Q: The target is the DUF6900 domain-containing protein from the Burkholderia cepacia complex.

Target sequence: MTTKMTRMTRQRYDEIIENTARQVLRVETLDVRGSVELDYHWLSVTQIRDALEAAYHDGSHYQWEPKPTGRYKGGG

Starting antibody Fv, numbered sequentially along each chain: VH: QVQLQESGAEVMKPGASVKISCKATGYTSTNNFLEWVKQRPGHGLEWIGEIEIEEGDTYYNEKFKGKATFTADTSSNTAYMQLSSLTSEDSAVYYCARRFNFEDYWGQGTTLTVSS VL: DIELTQSPATLSVTPGDSVSLSCRASQSVTLFLHWYQQKSHESPRLLIKYRSQSMSGIPSRFSGSGSGTDFTLSINSVETEDFGMYFCQQTLSYPYTFGGGTKLEIK

Folding the sequences together gives this model.
């Protein structure tokens, strides 16, 4: 059975991105704070890859628009 | 402080149905997925599936389709799992959990015993 | 379904020993492999998310490594509180299968 995927919202999107930055990159926030010390970080390519993959995977639970039910063409 | 409180232990006869609840308190995330996990005595863990509580979207392990049905009451932030046509194979501890993203919240477990 | 095979089934050790627990996936799960601890009569607790990311409050003696199909949970200098069951889980694709577990017990 095809089921509707949950809608992505800006709030859900931002929460996933910020939590991933905090937990994987060890970055307090992705907001620009206006100084080199606060806005620039030394990161390995492994940290960067892991963060991008984690955020992408978590985001894949959602879609920006609802998927058609049963592809709406006769599914249920 | 986030807490998941499950309903109490159940003793049921084969063929019956049971509904286990999981109420969340203190939860503030907009990512509102709740999972159900089965653990038989002396066995590992089995993922039953999950429900997104706000919109009601459900995702089942194919092994449990027809056995488990998820519902939710958004106003009380409570998820439910109904198990139907109970057999002795359904005797287990059942956990609800919120583990989306970097969350790790588990209910205390609900023991289900199915015996004649 | 992606099958996860944990080995050994049981590890008997003395406090202070260092150990490694293995989890092998039947196909690549990339980094989407997680480690849980479960003590007797308790709910599981997530130790390591996404292969190697330690959860908040987890002692530094726990670490995760590996990739693809072969994953390791390492415990440096086992403490008495560490005895219990350890499970791996994959979340690359539904169903989110668990390994069969490794029991860590006192020798």
């Amino acid at each position: 059975m095809t089921t509707k995927m949950t809608r992505m919202t800006r709030q859900r999107y931002d929460e996933i991105i910020e939590n991933t930055a905090r937990q994987v990159l060890r970055v307090e926030t992705l907001d620009v704070r206006g100084s080199v010390e606060l806005d620039y970080h030394w990161l390995s390519v492994t940290q960067i890859r892991d963060a991008l993959e984690a955020a992408y995977h978590d985001g894949s639970h959602y879609q920006w628009e609802p998927k058609p039910t049963g592809r709406y063409k006769g599914g249920g | 402080q986030v807490q998941l409180q499950e309903s109490g232990a159940e003793v049921m006869k084969p063929g019956a149905s049971v509904k286990i609840s999981c109420k969340a308190t203190g939860y503030t995330s907009t990512n509102n997925f709740l999972e159900w996990v089965k653990q038989r005595p002396g066995h590992g863990l089995e993922w039953i599936g999950e429900i997104e509580i706000e919109e009601g979207d459900t995702y089942y392990n194919e092994k449990f389709k027809g056995k488990a049905t998820f519902t939710a009451d958004t106003s009380s932030n409570t998820a439910y799992m109904q198990l139907s046509s109970l057999t002795s194979e359904d005797s287990a501890v059942y956990y609800c959990a919120r583990r989306f993203n970097f969350e790790d919240y588990w209910g205390q477990g609900t023991t289900l015993t199915v015996s004649s | 379904d992606i099958e996860l095979t944990q080995s050994p089934a049981t590890l008997s050790v003395t406090p202070g020993d260092s150990v490694s627990l293995s989890c092998r996936a039947s196909q690549s799960v990339t980094l989407f492999l997680h480690w849980y601890q479960q003590k007797s009569h308790e709910s599981p607790r997530l130790l390591i998310k996404y292969r190697s990311q330690s959860m908040s409050g987890i002692p530094s003696r726990f670490s995760g490594s590996g990739s693809g199909t072969d994953f390791t949970l390492s415990i440096n200098s086992v403490e008495t509180e560490d005895f219990g069951m350890y499970f791996c889980q994959q979340t690359l694709s539904y169903p989110y299968t668990f390994g069969g577990g490794t029991k860590l017990e006192i020798k």

A: All structures and outcomes here are computed predictions, not experimental measurements.

Q: In the first step, is predicted binding gained or reduced with the heavy-chain replacements H:E55M/H:F102L?

A: Greatly reduced. In the starting design, H:Glu55 forms salt bridges with the target's Arg7 and Arg12, hydrogen-bonds to the Arg7 backbone and rests against Thr6. H:Phe102 covers target Thr20, Gln23 and Val24. The variant has no reliable pose, and either the lost charge or the lost ring could be responsible.

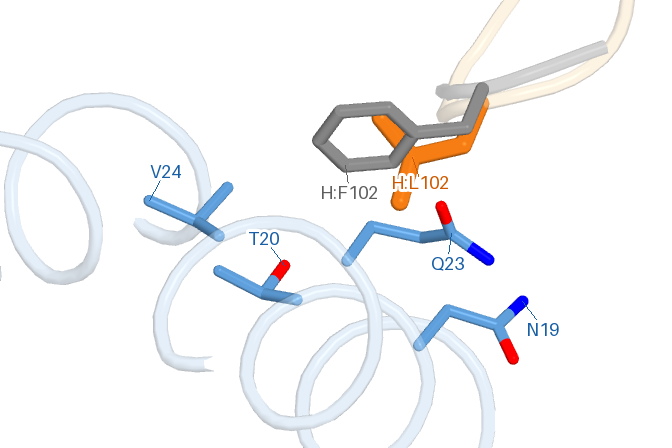
H:F102L beside target Asn19, Thr20, Gln23 and Val24, with the old side chain gray, the new one orange and target residues blue. Each close-up shows one of several predicted models, with close polar atoms joined by dashes; a bond that most other predictions lack is treated as absent in the text.

Q: Would L:R51K, on the light chain, be considered an affinity-maturing change?

A: No, predicted affinity stays about flat. Lysine keeps arginine's salt bridge to target Asp50, so either positive side chain seems to serve. The replacement is not kept.

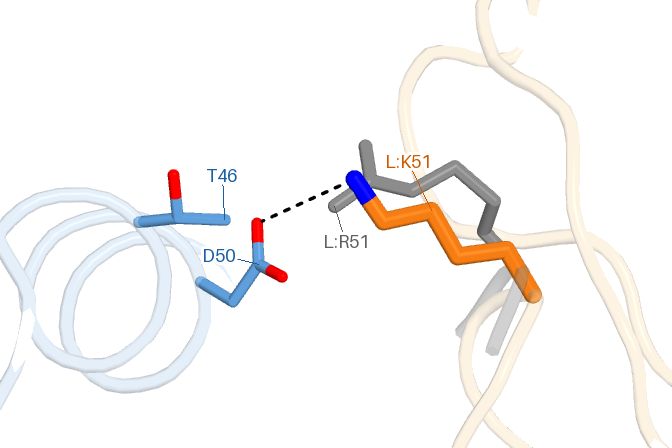
L:R51K beside target Thr46 and Asp50.

Q: Is binding lost with H:S29T?

A: No, it's predicted to be preserved. Serine hydrogen-bonds to target Glu15, which threonine only grazes. A backbone hydrogen bond appears between L:Ser54 and target Arg26, perhaps compensating. The starting design stays.

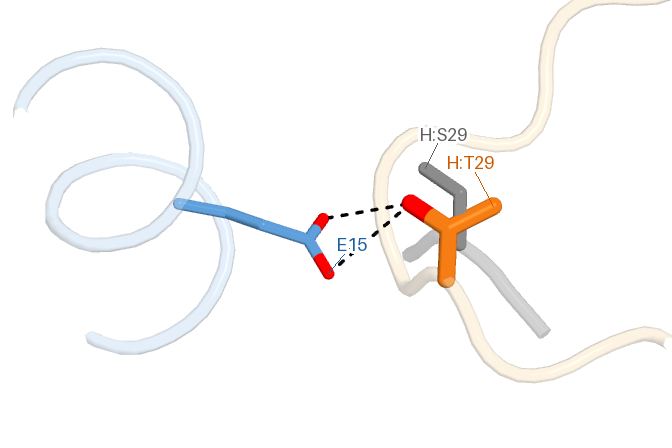
H:S29T beside target Glu15.

Q: Hypothetically, would H:E55Q/L:F32L/L:Y50E make this binder worse at binding the target or better?

A: Far worse, by prediction, with no dependable pose. The step removes the charge of H:Glu55, the L:Phe32 ring lying against target Glu53 and His57, and the hydrogen bond from L:Tyr50 to target Asp58. A glutamate near Asp58 may also be repelled, but these effects cannot be separated.

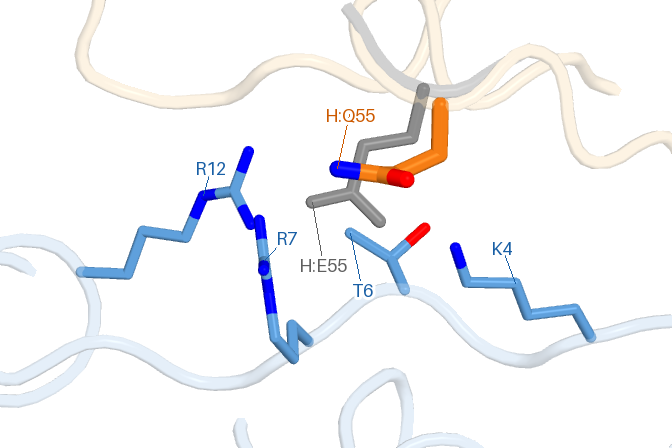
H:E55Q laid onto the earlier design's pose, with target Lys4, Thr6, Arg7 and Arg12.

Q: Is binding gained or reduced with H:E55W/H:F102S/L:T91Q?

A: Sharply reduced in the model. Tryptophan cannot form the salt bridges of H:Glu55, and serine offers little of the nonpolar surface of H:Phe102. L:Thr91 bonds to target His57 through its backbone, and without a credible pose the fate of that bond is unknown.

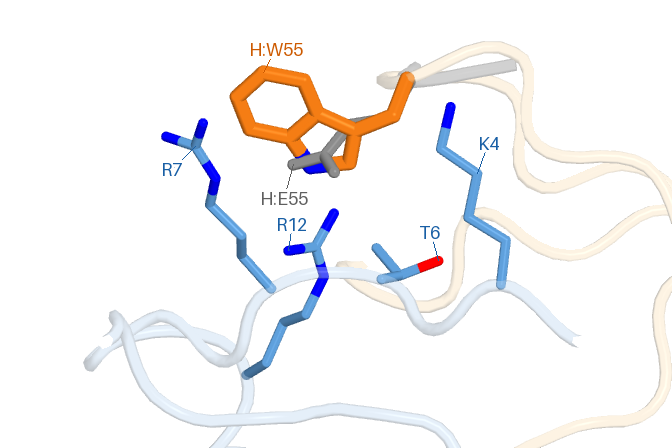
H:E55W near target Lys4, Thr6, Arg7 and Arg12.

Q: Would H:E55Y/H:F100I/L:Y94E count as affinity-maturing?

A: No, it severely erodes predicted affinity, and the binder cannot be placed reliably. Besides the acid at H:55, it gives up the H:Phe100 ring, which nestles among target Ile16, Asp58, His61 and Tyr62. Branched isoleucine may fill that space poorly. L:Tyr94 only brushes target His61, though its replacement may still contribute.

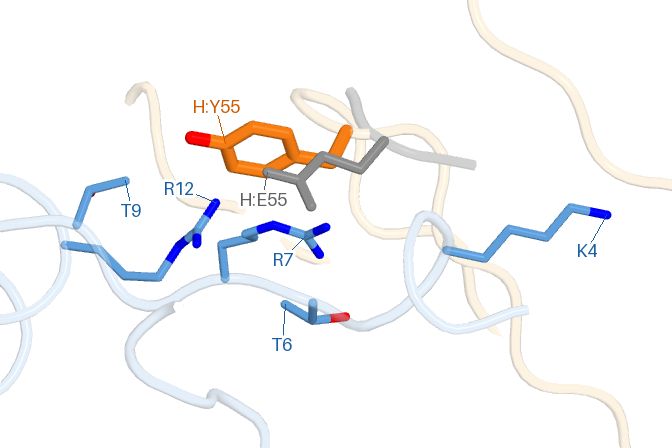
H:E55Y near target Lys4, Thr6, Arg7, Thr9 and Arg12.

Q: Is binding lost with H:E55D/L:L92K?

A: Yes, computed binding declines steeply, leaving no trustworthy pose. Aspartate keeps the charge but may be too short to reach the target's arginines. Alternatively, lysine may be unwelcome where L:Leu92 lightly touches target His57.

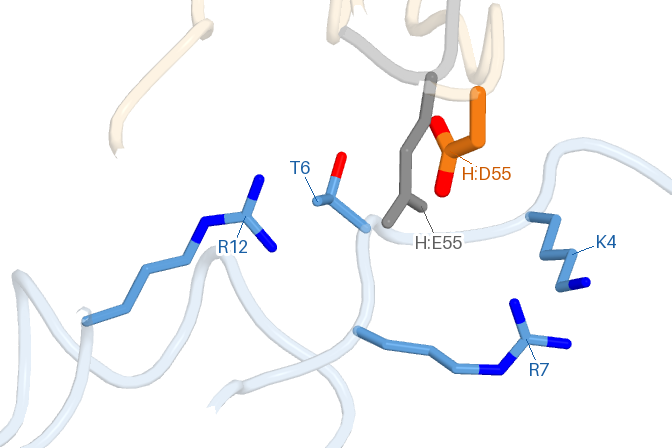
H:E55D near target Lys4, Thr6, Arg7 and Arg12.

Q: Would H:E55A/H:F100D/L:Y50F make binding worse or better?

A: Much worse, as modelled. Alanine cannot make the salt bridges, phenylalanine lacks the hydroxyl that L:Tyr50 offers target Asp58, and aspartate at H:100 swaps a well-packed ring for a negative charge near that same Asp58. Any of these could hurt, and no convincing pose emerges to help distinguish them.

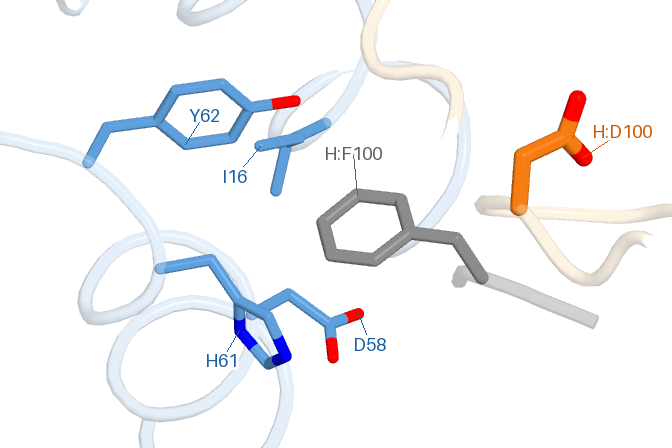
H:F100D laid onto the earlier design's pose, with target Ile16, Asp58, His61 and Tyr62.

Q: Is binding gained or reduced with H:Y59W/H:F100S/L:Y96F?

A: Predicted binding is heavily reduced, and the pose is uncertain. H:Tyr59 only skims target Thr3 through Thr6 and His61, and tryptophan adds bulk there. Serine probably leaves a gap where H:Phe100 sits, while phenylalanine cannot keep the hydrogen bond from L:Tyr96 to target His61.

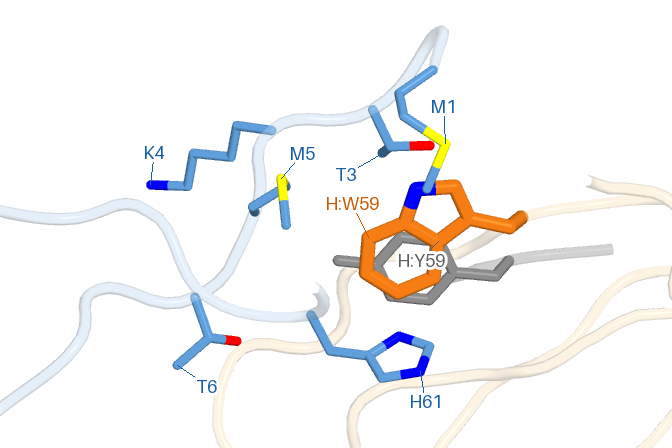
H:Y59W near target Met1, Thr3, Lys4, Met5, Thr6 and His61.

Q: Would H:E55R alone be an affinity-maturing change?

A: No, it badly erodes expected affinity, with no reliable pose. It puts a positive charge where glutamate pairs with target Arg7 and Arg12, so repulsion is plausible. This step isolates the position, and every other replacement here also belongs to a much poorer variant. That suggests a need for glutamate's charge and perhaps its reach.

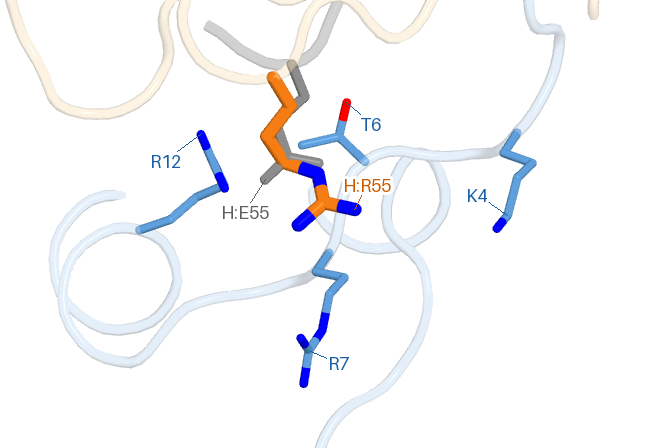
H:E55R near target Lys4, Thr6, Arg7 and Arg12.

Q: Is binding lost with H:S29R/L:Y96N?

A: Yes, modelled binding falls a long way. H:Ser29 hydrogen-bonds to target Glu15, and L:Tyr96 to target His61. Arginine could pair with Glu15 but may be too bulky, and asparagine may fall short of His61. There is no dependable pose to settle it. The starting design remains the best design so far.

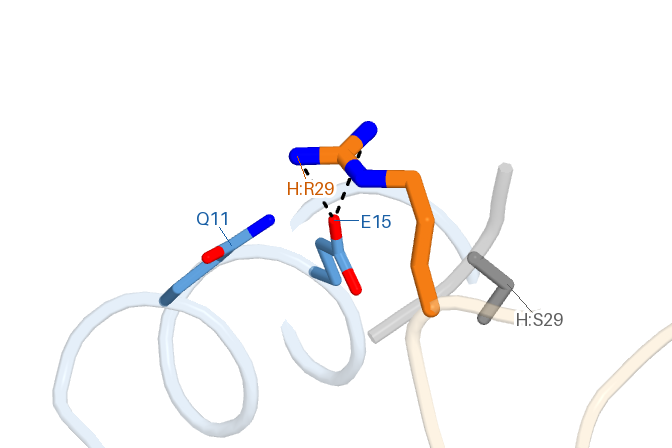
H:S29R beside target Gln11 and Glu15.

Q: Hypothetically, would H:N31Y/H:N101Q make binding worse or better?

A: Better, by prediction, and both replacements are carried forward. H:Asn31 hydrogen-bonds to target Glu15 and Tyr62 and touches Ile16. Tyrosine lies against all of these and hydrogen-bonds to target Asn19. H:Asn101 bonds to target Asn19 and Asp58, whereas the longer glutamine bonds to Thr20 and Asp58 and leans on Ile16 and Asp58.

Nearby, target Tyr62 gains a backbone hydrogen bond from H:Asn32 and contact with H:Glu52, and H:Thr30 settles against target Arg12. The larger side chains seem to fill space along the target's helices while retaining polar partners, though neither can be credited alone.

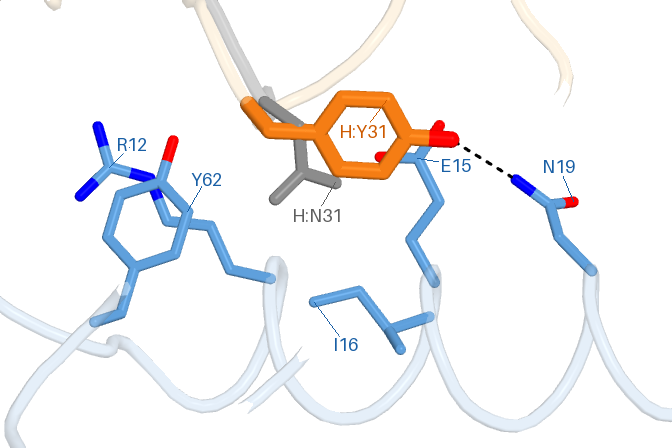
H:N31Y among target Arg12, Glu15, Ile16, Asn19 and Tyr62.

Q: From that design, is binding gained or reduced with L:L31K/L:L92M?

A: Reduced, in the prediction. L:Leu31 rests on target Asp50 and Glu53, and lysine forms salt bridges with them. However, the backbone hydrogen bond that L:Leu92 now makes to target His57 fades to a glancing contact with methionine. The contacts of H:Asn32 and H:Glu52 with target Tyr62 also go, as does that of H:Phe102 with Asn19, although H:Glu55 gains a salt bridge to target Arg7. The added charge pairs apparently do not repay these losses, and the step is dropped.

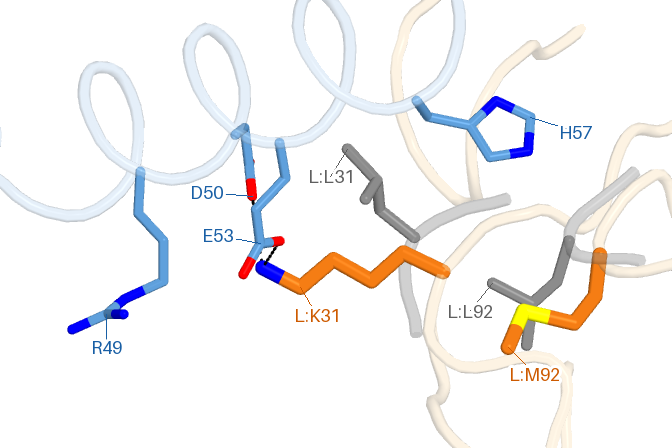
L:L31K/L:L92M beside target Arg49, Asp50, Glu53 and His57.

Q: Would H:F100H be considered affinity-maturing?

A: No, it erodes predicted affinity and is not kept. Phenylalanine presses against target Ile16, Asp58, His61 and Tyr62. The smaller, more polar histidine loses Ile16 and scarcely reaches the rest. H:Thr30 and H:Asn32 lose contacts too, despite a new salt bridge from H:Asp57 to target Lys4. This site appears to prefer a large nonpolar ring.

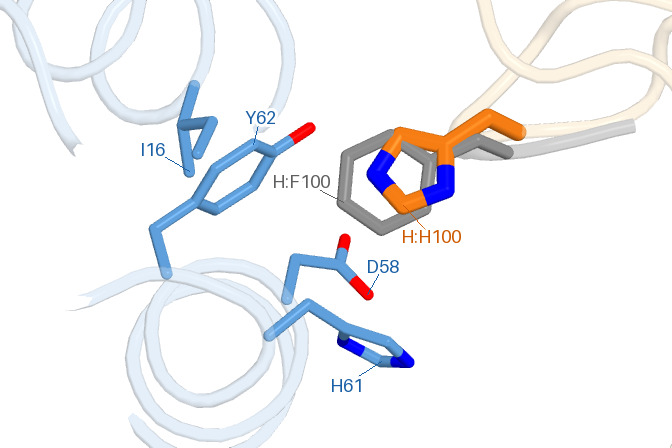
H:F100H among target Ile16, Asp58, His61 and Tyr62.

Q: Is binding lost with H:D57N?

A: No, the model predicts a gain, and this replacement joins the best design so far. Aspartate lies against target Met5 and Thr6, hydrogen-bonding to the Thr6 backbone and side chain. Asparagine keeps the side-chain bond and rests against target Lys4 instead, while H:Glu52 gains a hydrogen bond to Thr6. The contacts alone do not clearly explain the gain, but a neutral amide may ease repulsion within this acidic binder loop.

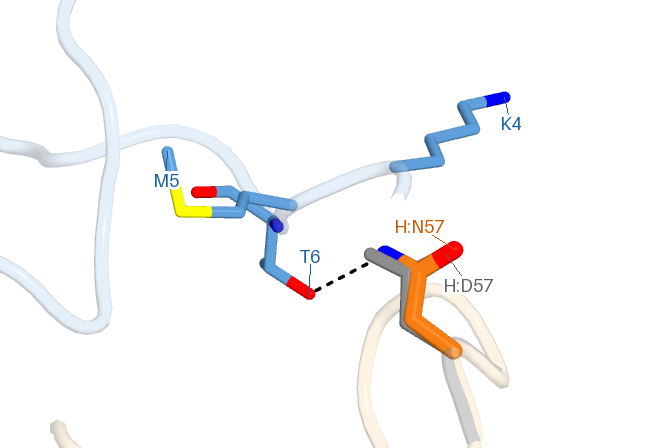
H:D57N beside target Lys4, Met5 and Thr6.

Q: Would H:S29F/L:L31F/L:Y96R leave binding worse or better?

A: Far worse, as computed, with no credible pose. Bulky rings replace H:Ser29, now just grazing target Glu15, and L:Leu31, against target Asp50 and Glu53. Arginine replaces the tyrosine that hydrogen-bonds to target His61. Crowding or the loss of that bond could be the cause.

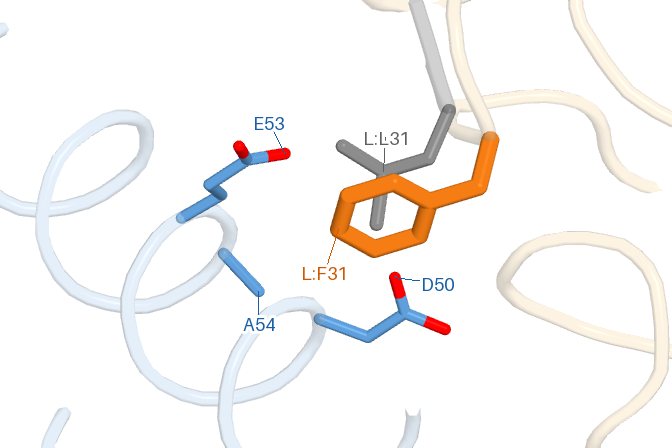
L:L31F beside target Asp50, Glu53 and Ala54.

Q: Is binding gained or reduced with H:N57F/L:F32Y/L:L92I?

A: Strongly reduced in the prediction, and the pose is unresolved. Phenylalanine cannot keep the hydrogen bond from H:Asn57 to target Thr6. Tyrosine adds a hydroxyl where L:Phe32 meets target Ala54 and His57, and isoleucine might disturb the backbone bond from L:Leu92 to His57. The best design so far is unchanged.

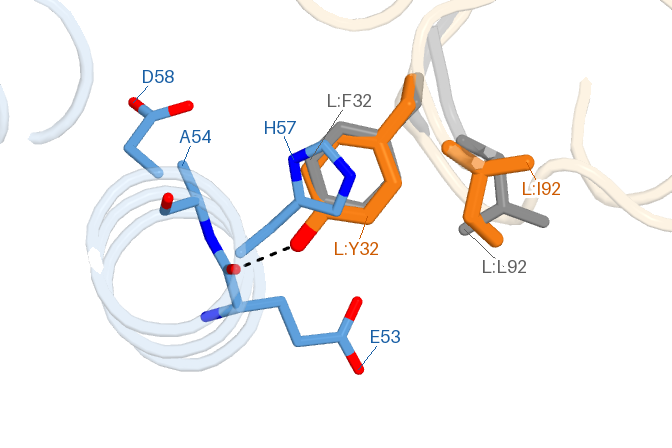
L:F32Y/L:L92I beside target Glu53, Ala54, His57 and Asp58.

Q: Would L:L31I/L:Q53T/L:S54V be an affinity-maturing change?

A: Yes, it is predicted to mature affinity, and all three are kept. Isoleucine retains leucine's contact with target Asp50 and Glu53, and valine retains serine's backbone hydrogen bond to target Arg26. L:Gln53 rests on target Val24, whereas threonine only brushes Gln23 and Val24. Elsewhere, L:Phe32 gains contact with target Glu53, and H:Glu55 loses its bond to the target's Arg7 backbone. These shifts offer no clear explanation, though the beta-branched side chains may steady the loops.

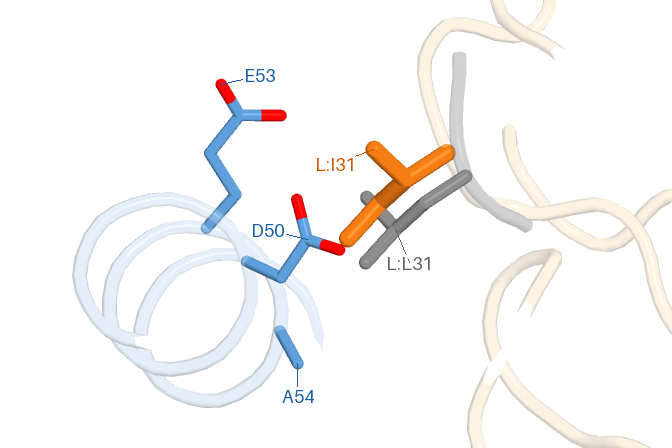
L:L31I beside target Asp50, Glu53 and Ala54.

Q: Which design comes out best overall?

A: The one carrying H:N31Y/H:D57N/H:N101Q/L:L31I/L:Q53T/L:S54V. It is predicted to bind far better than the start, with a confidently modelled interface.

Its sequence: VH: QVQLQESGAEVMKPGASVKISCKATGYTSTYNFLEWVKQRPGHGLEWIGEIEIEEGNTYYNEKFKGKATFTADTSSNTAYMQLSSLTSEDSAVYYCARRFQFEDYWGQGTTLTVSS VL: DIELTQSPATLSVTPGDSVSLSCRASQSVTIFLHWYQQKSHESPRLLIKYRSTVMSGIPSRFSGSGSGTDFTLSINSVETEDFGMYFCQQTLSYPYTFGGGTKLEIK

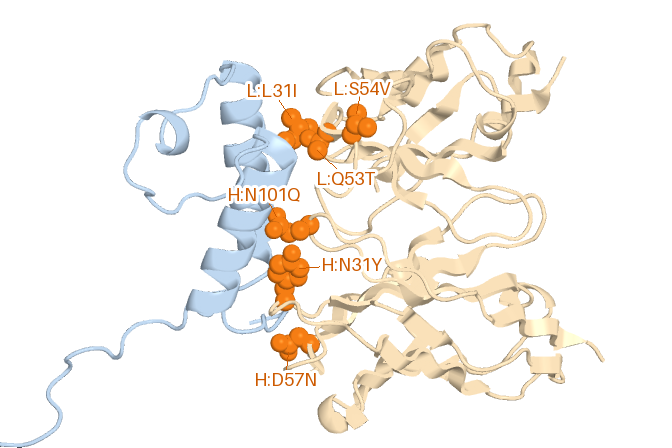
The whole final complex, with the target pale blue, the binder pale orange and side chains that differ from the start as orange spheres.

Q: What does this target want from a binder?

A: The predictions favor aromatic packing on its helices, combined with hydrogen bonds. H:Phe100 is the clearest case, covering target Ile16, His61 and Tyr62 with help from H:Tyr31 and H:Phe33. H:Phe102 covers the target's Asn19 to Val24 face, and L:Phe32 covers Glu53, Ala54 and His57. Long polar side chains supply the bonds: H:Tyr31 to target Asn19, H:Gln101 to Thr20 and Asp58, L:Tyr50 to Asp58, and L:Tyr96 to His61.

Beside the target's N-terminal loop, they favor neutral asparagine at H:57 and glutamate at H:55, although in the final model H:Glu55 only rests on Thr6 and H:Glu54 pairs with Arg12. Near target Asp50, they favor an aliphatic residue at L:31 and accept arginine or lysine at L:51.

They argue most directly against reversing the charge at H:55 or making H:100 smaller and more polar. Replacing H:Phe102, L:Phe32, L:Tyr50 or L:Tyr96 also looks risky, as does trading packing for salt bridges, though that evidence comes only from combined replacements.